A minibinder against ribosomal RNA large subunit methyltransferase H

The target, ribosomal RNA large subunit methyltransferase H from Weeksellaceae, is represented by this sequence: MRIKLLCVGKTDDPRLRELITYYTARLPRHWNFVLVEIPDIKAKQSADLTKKQEAKLLQQQIDSGDYNILLDENGREYTSRQFSEKMMHLQNASIKKINFLIGGAYGFSEEMYRLAQEKISLSKMTFTHQMVRLFLIEQLYRADQILQGKPYHND

The starting design is a 63-residue minibinder: MSKKRPVLVIEYGNGSTFELDLDGLPESLIELHLSLFEDEAKKNKEESITVRIEYRDKSEEEQ

Computed backbone of the complex, before any changes:
């Protein structure tokens, strides 16, 4: 299985970068996790045009047959245990490539909603869209821990 | 070793919370979480947001 996180814009805060690096290094190798940051679009233009241009750049990182999951405030909320069960289900369904997508400041274009297989929400409220990157990576880490059934749970 | 686990708790003005389990992290990274989230909470002018570390029993379940 391969998991890719696609984001708009660079991770700016060095504290956030350090935490992302820490958790990424602890993800299981068989997930082959990759974080891809596409360029911000800084043109003075409508939100709709910006979202459309972002969608074009995001789609360049997506292959045919990929399983696309949007991180969206209106998506389904998961507990850590429910999210671990979802990851197990995706593995058992022989899904080979998963893309988690975090949109830019204006959210996603209609094209991205049509492309996606589902939408999830990891929090009801975030401080910045960059912070959502950490939330997802931490939840992936925790999901792997739950799926491995930490030896401590059996004592 | 049956110690409590650190949990980052973000509490919003309506009393709802968002939580991040920090079990297994070295203290420096727990402090990094707190510093990062406190600074982000201060930027919100519309809502009182508090951030704290709570130490909870490791057997505590999430919904």
């Amino acid at each position: 299985m391969r998991i890719k996180l696609l984001c708009v814009g660079k991770t700016d805060d060095p504290r956030l970068r350090e935490l992302i690096t820490y958790y990424t290094a602890r993800l299981p190798r068989h997930w082959n996790f990759v974080l891809v940051e596409i360029p911000d679009i800084k043109a003075k233009q409508s939100a709709d045009l910006t979202k459309k241009q972002e969608a074009k750049l995001l789609q360049q990182q997506i292959d045919s047959g990929d399983y696309n999951i949007l991180l969206d405030e209106n998506g389904r909320e998961y507990t850590s245990r429910q999210f671990s069960e979802k990851m197990m289900h995706l593995q058992n369904a022989s899904i080979k490539k998963i893309n988690f997508l975090i949109g830019g400041a204006y959210g996603f274009s209609e094209e991205m909603y049509r492309l996606a297989q589902e939408k999830i929400s990891l929090s009801k409220m975030t401080f910045t869209h960059q912070m959502v990157r950490l939330f997802l990576i931490e939840q992936l880490y925790r999901a792997d821990q739950i799926l491995q059934g930490k030896p401590y749970h059996n004592d | 070793m049956s110690k409590k686990r650190p949990v980052l708790v973000i509490e919003y003005g309506n009393g709802s919370t968002f939580e991040l389990d920090l079990d297994g992290l070295p203290e420096s990274l727990i402090e990094l979480h707190l510093s990062l989230f406190e600074d982000e909470a201060k930027k919100n002018k519309e809502e009182s947001i508090t951030v704290r570390i709570e130490y909870r029993d490791k057997s505590e379940e999430e919904q």

The site combines hydrophobic and aromatic target residues (L16, L19, Y22, Y23, F127, M131, L134, F135) with charged ones (R15, E18, E138, R142). The binder covers it with a helix, its first two strands and a connecting loop. All structures and changes in binding described here are computational predictions, unconfirmed by measurement. Each variant carries one swap and is compared with the current lead, initially the starting design.

Changing L to H at position 25, in the binder's loop, leaves predicted binding about the same. Leucine lies against target Y22 and Y23, whereas histidine gives up Y22 and both touches and hydrogen-bonds to Y23. The polar gain may offset the lost packing, and leucine stays.

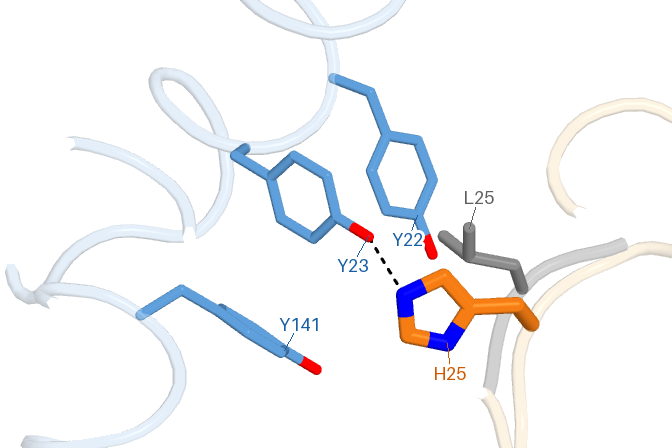
L to H at position 25 beside target Y22, Y23 and Y141, with the old side chain gray, the new one orange and target residues blue. Each close-up shows one of several predicted models, with close polar atoms joined by dashes; some don't hold up in repeat predictions, and the text doesn't count them.

With I to V at position 10, on the first strand, predicted affinity is essentially unchanged. Isoleucine reaches target F127, while valine, one carbon shorter, makes no lasting contact. That contact appears dispensable, though the lead keeps isoleucine.

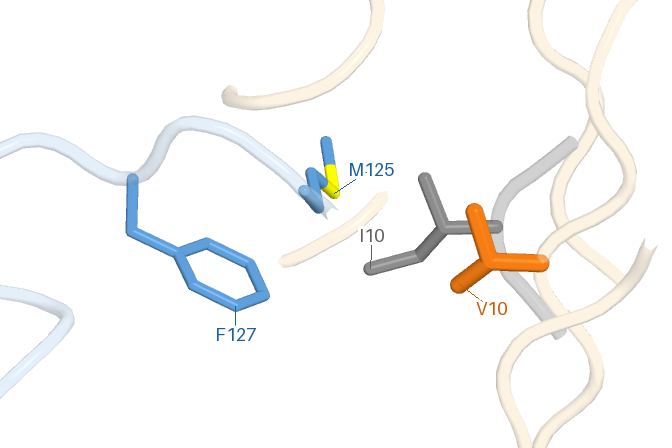
I to V at position 10, with target M125 and F127.

On the second strand, S to R at position 16 has no clear effect on predicted binding. Serine has no steady partner on the target, and the longer arginine hydrogen-bonds to the backbone of target K124. Ordering such a flexible side chain may cost what the bond returns. The swap is dropped.

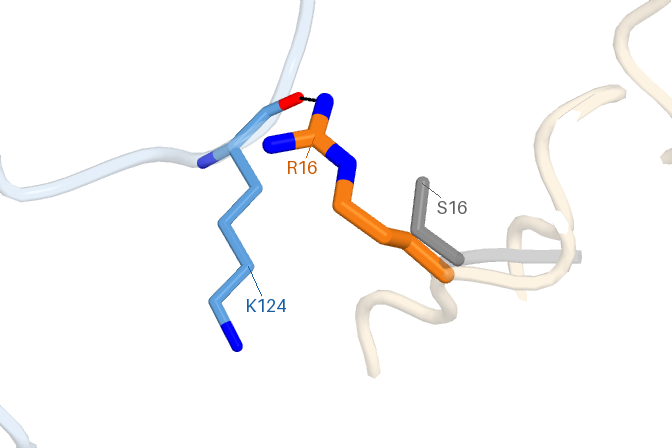
S to R at position 16, with target K124.

In the helix, D to A at position 39 gives similar predicted affinity. Aspartate forms a salt bridge with target R15, which alanine only grazes. Water competes well for exposed charges, which may explain why the bridge counts for little. Aspartate remains.

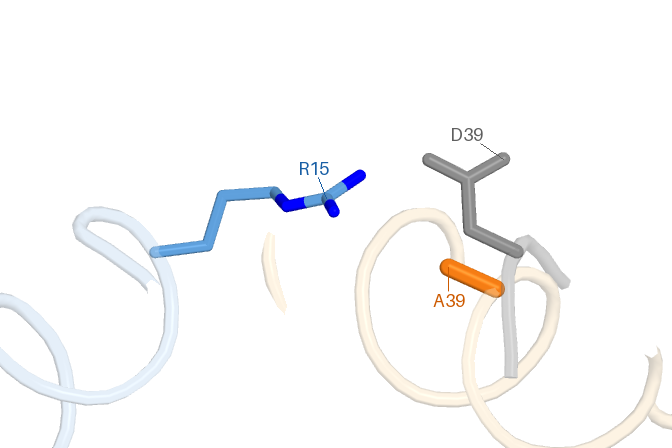
D to A at position 39, with target R15.

For L to M at position 20, on the second strand, predicted binding is stronger. Leucine rests against target E138, and methionine keeps that contact while extending to F135. Its unbranched, flexible chain plausibly fits better against the aromatic ring. Elsewhere, binder H33 gains a hydrogen bond to target Y23 and binder P26 and L29 lose some packing, so the effect may not be purely local. This variant becomes the current lead.

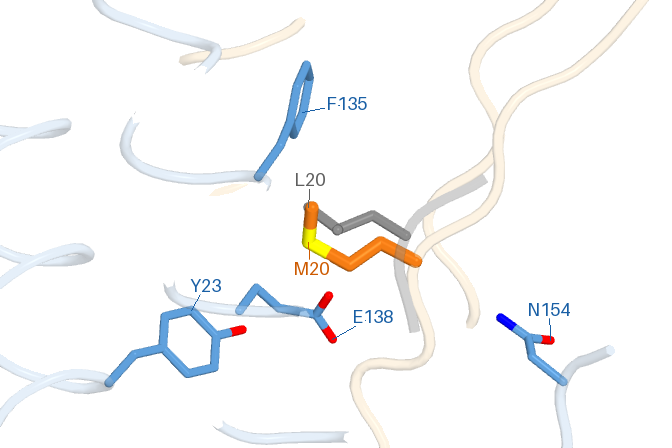
L to M at position 20, with target Y23, F135, E138 and N154.

Swapping L to D at position 36, in the helix, is predicted to destabilize the complex severely. Leucine nestles among target R15, L16 and M131. With aspartate, no reliable binding arrangement emerges, so its contacts cannot be described. The likely cause is a charge stripped of water in a largely nonpolar pocket, even with an arginine nearby. Leucine is retained.

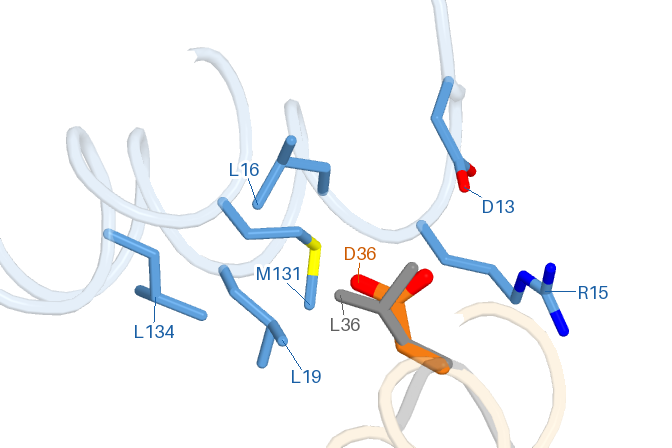
L to D at position 36, with target D13, R15, L16, L19, M131 and L134.

One helical turn earlier, L to S at position 32 lowers predicted affinity. Leucine spans target R15, E18 and L19, but serine reaches only R15. Binder P26 and L29 recover some packing, apparently too little to replace a large nonpolar side chain lying over L19 and the hydrocarbon stems of the charged residues. The swap is discarded.

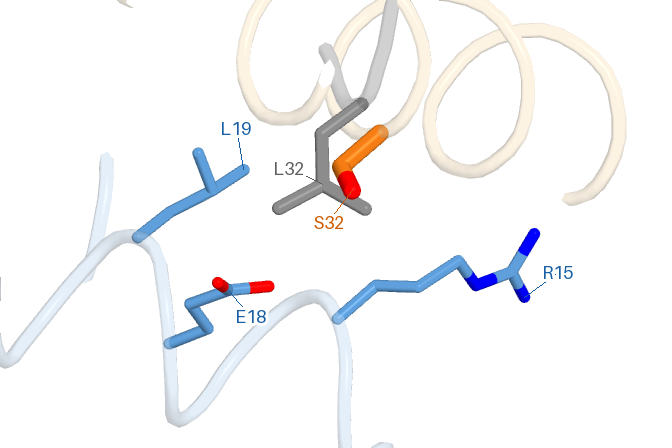
L to S at position 32, with target R15, E18 and L19.

Near the binder's C terminus, S to N at position 59 leaves predicted binding level. Serine brushes target H153, and the asparagine variant forms a backbone hydrogen bond with it while binder E62 loses its contact there. This looks like an even trade, and the lead is unchanged.

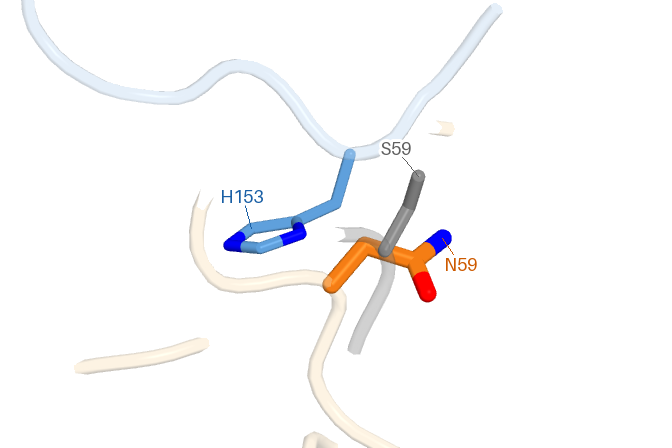
S to N at position 59, with target H153.

With A to D at position 41, in the helix, predicted binding is weaker. Alanine lightly touches target F127, and aspartate finds no stable partner. Binder I49 also leaves F127, and binder L36 loses its contact with target R15. A charge beside the aromatic ring may unsettle the surrounding packing, so alanine stays.

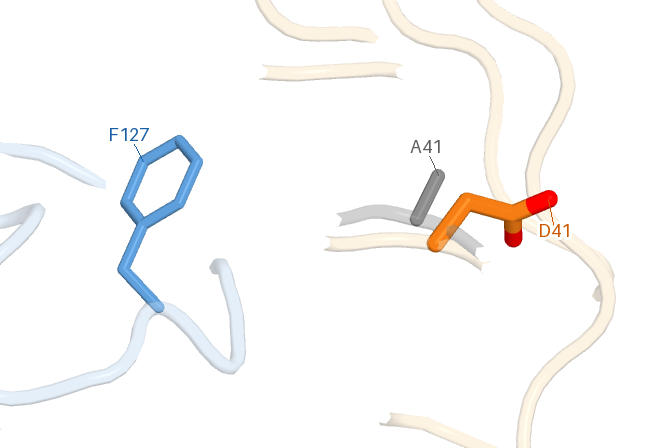
A to D at position 41, with target F127.

In the loop after the second strand, L to V at position 22 is predicted to destabilize the complex. Leucine only skims target Y23, and valine has no persistent contact. So small a loss hardly explains the result. Leucine may instead support the loop's shape, and it is kept.

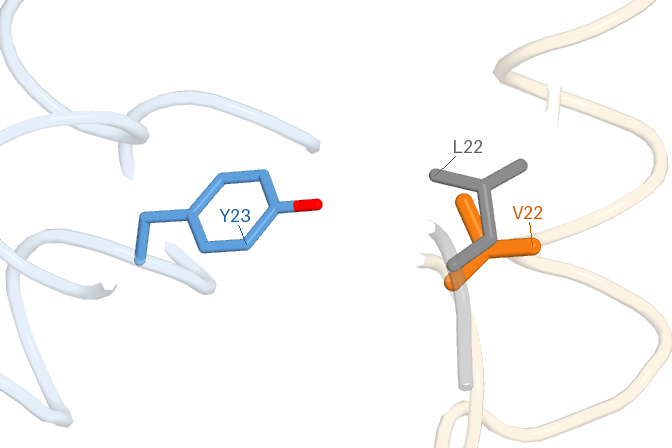
L to V at position 22, with target Y23.

Predicted affinity is higher with L to I at position 29, early in the helix. Both isomers lie against target Y22, and binder P26 now returns to that ring. Branching closer to the backbone may seat the helix and loop better on the tyrosine. The contacts do not settle this, since P26 also returned in the position 32 serine variant. The new lead carries M20 and I29.

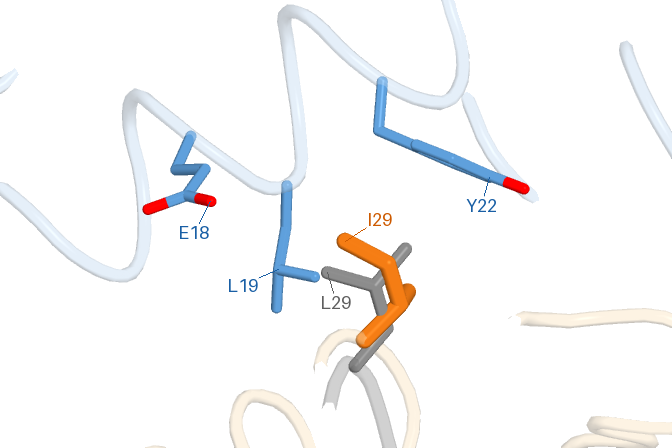
L to I at position 29, with target E18, L19 and Y22.

At the C terminus, Q to N at position 63 makes no appreciable difference to predicted binding. Neither amide engages the target steadily, so shortening the side chain has little to act on. Glutamine remains.

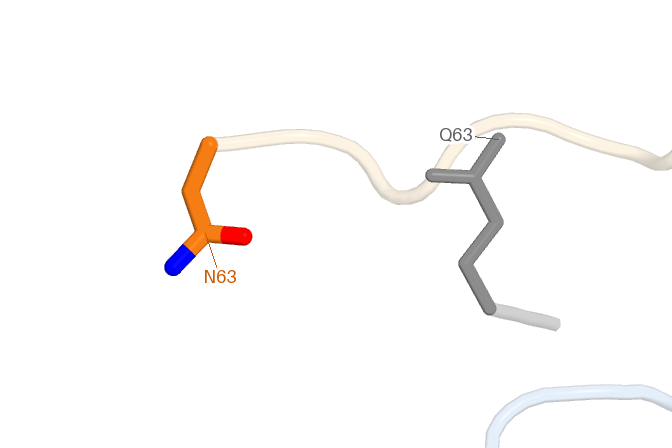
Q to N at position 63, with the old binder laid onto the new pose and no target residue close enough to draw.

On the first strand, Y to F at position 12 holds predicted affinity steady. Tyrosine sits against target T126, whereas phenylalanine meets neighboring M125, and binder F18 loses touch with target S123. The hydroxyl seems unnecessary for binding, but the swap is not adopted.

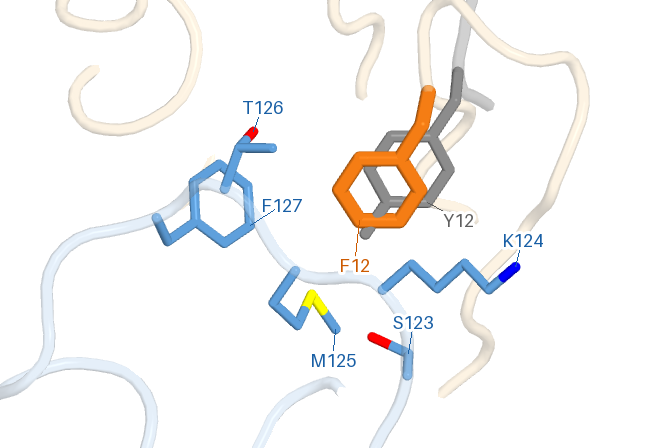
Y to F at position 12, with target S123, K124, M125, T126 and F127.

The helix swap S to Y at position 35 is predicted neither to stabilize nor to destabilize the complex. Serine hydrogen-bonds to target R15 through both side chain and backbone, while tyrosine makes only glancing contact. As at position 39, polar bonds to this arginine seem individually expendable. The lead keeps serine.

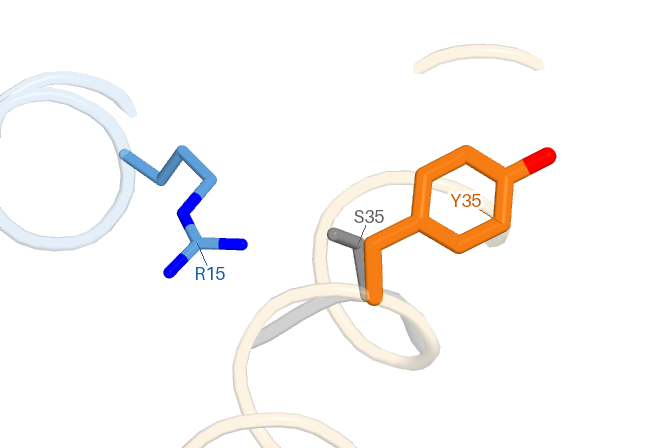
S to Y at position 35, with target R15.

Just beyond the helix, N to M at position 44 yields comparable predicted binding. Asparagine makes slight contact with target T126, and methionine settles against both T126 and F127. Added packing from a loop at the rim may be too loose to matter, and the swap is set aside.

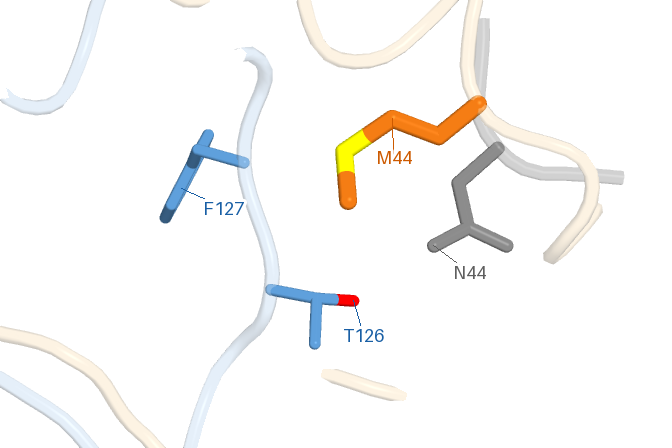
N to M at position 44, with target T126 and F127.

Predicted affinity barely moves with T to V at position 17, on the second strand. The two residues have similar shapes and neither holds a target contact, so replacing a hydroxyl with a methyl probably goes unfelt at the interface. Threonine stays.

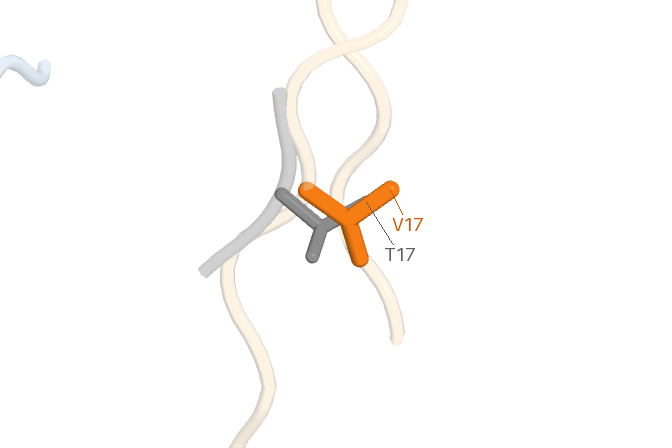
T to V at position 17, with no target residue close enough to draw.

Back on the first strand, I to Y at position 10 leaves predicted binding much as it was. Tyrosine, like isoleucine, contacts target F127. Binder Y12 and S16 pick up target M125 and binder F18 reaches F127, while binder F37 loses target L134. Together with the valine variant, this suggests a position tolerant of size. Isoleucine is retained.

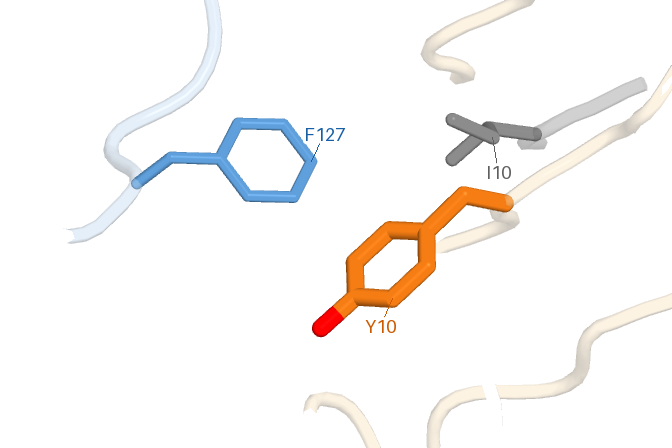
I to Y at position 10, with target F127.

With L to M at position 32, predicted affinity is maintained. Methionine covers the same target residues as leucine, R15, E18 and L19, and binder I29 gains contact with L19. Set beside the serine variant, this implies that nonpolar bulk matters more here than exact shape. The lead is unchanged.

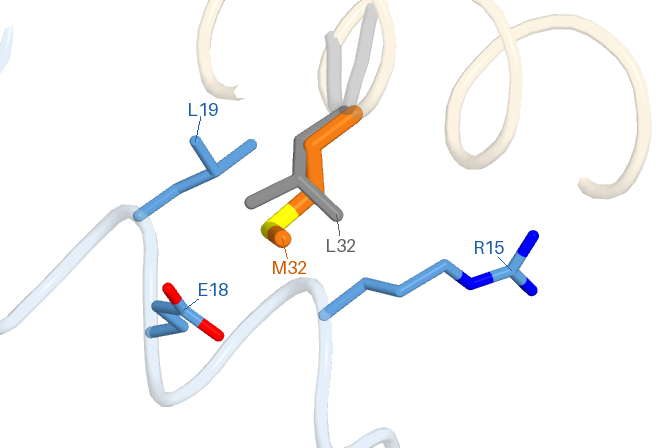
L to M at position 32, with target R15, E18 and L19.

For S to Q at position 16, predicted binding stays about the same. Like serine, glutamine forms no steady target contact. Arginine's hydrogen bond brought no benefit either, so this position appears to contribute little, and serine remains.

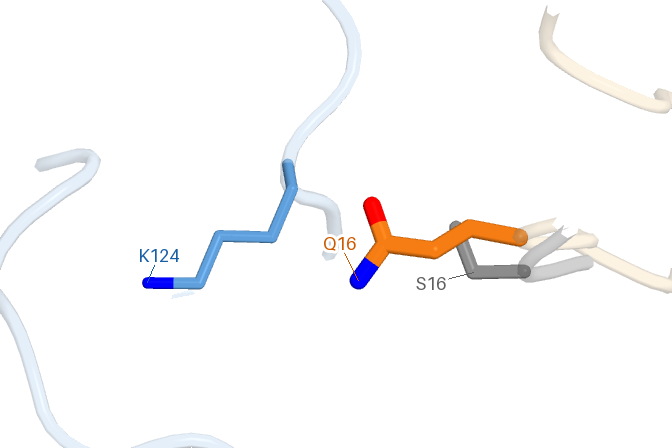
S to Q at position 16, with target K124.

The best design overall carries L to M at position 20 and L to I at position 29. Its modelled interface is confident, and its predicted binding is much stronger than that of the starting design.

Its sequence is: MSKKRPVLVIEYGNGSTFEMDLDGLPESIIELHLSLFEDEAKKNKEESITVRIEYRDKSEEEQ

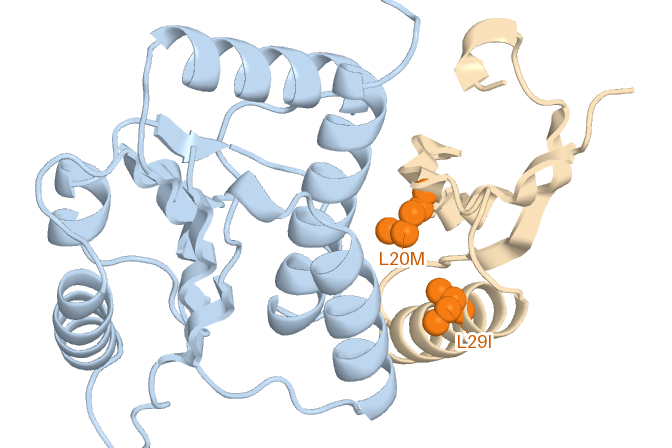
The final complex, with the target pale blue, the binder pale orange and the side chains that differ from the start as orange spheres.

For this target, the predictions favor well-fitted nonpolar side chains. On the binder helix, they favor leucine at 36 against target L16 and M131, leucine or methionine at 32 over target L19, and isoleucine at 29 on target Y22. On the second strand, they favor methionine at 20, reaching target F135 and E138. Binder F18 and F37 also meet target F135, and binder H33 bonds to target Y23, though none of these was varied.

The predictions argue against aspartate at binder position 36 above all, and also against aspartate at 41, serine at 32 and valine at 22. Positions 22 and 41 show that a residue with little target contact can still matter. Binder positions 10, 12, 16, 17, 25, 35, 39, 44, 59 and 63 tolerate the swaps tried, and new hydrogen bonds at the margins bring no clear predicted gain.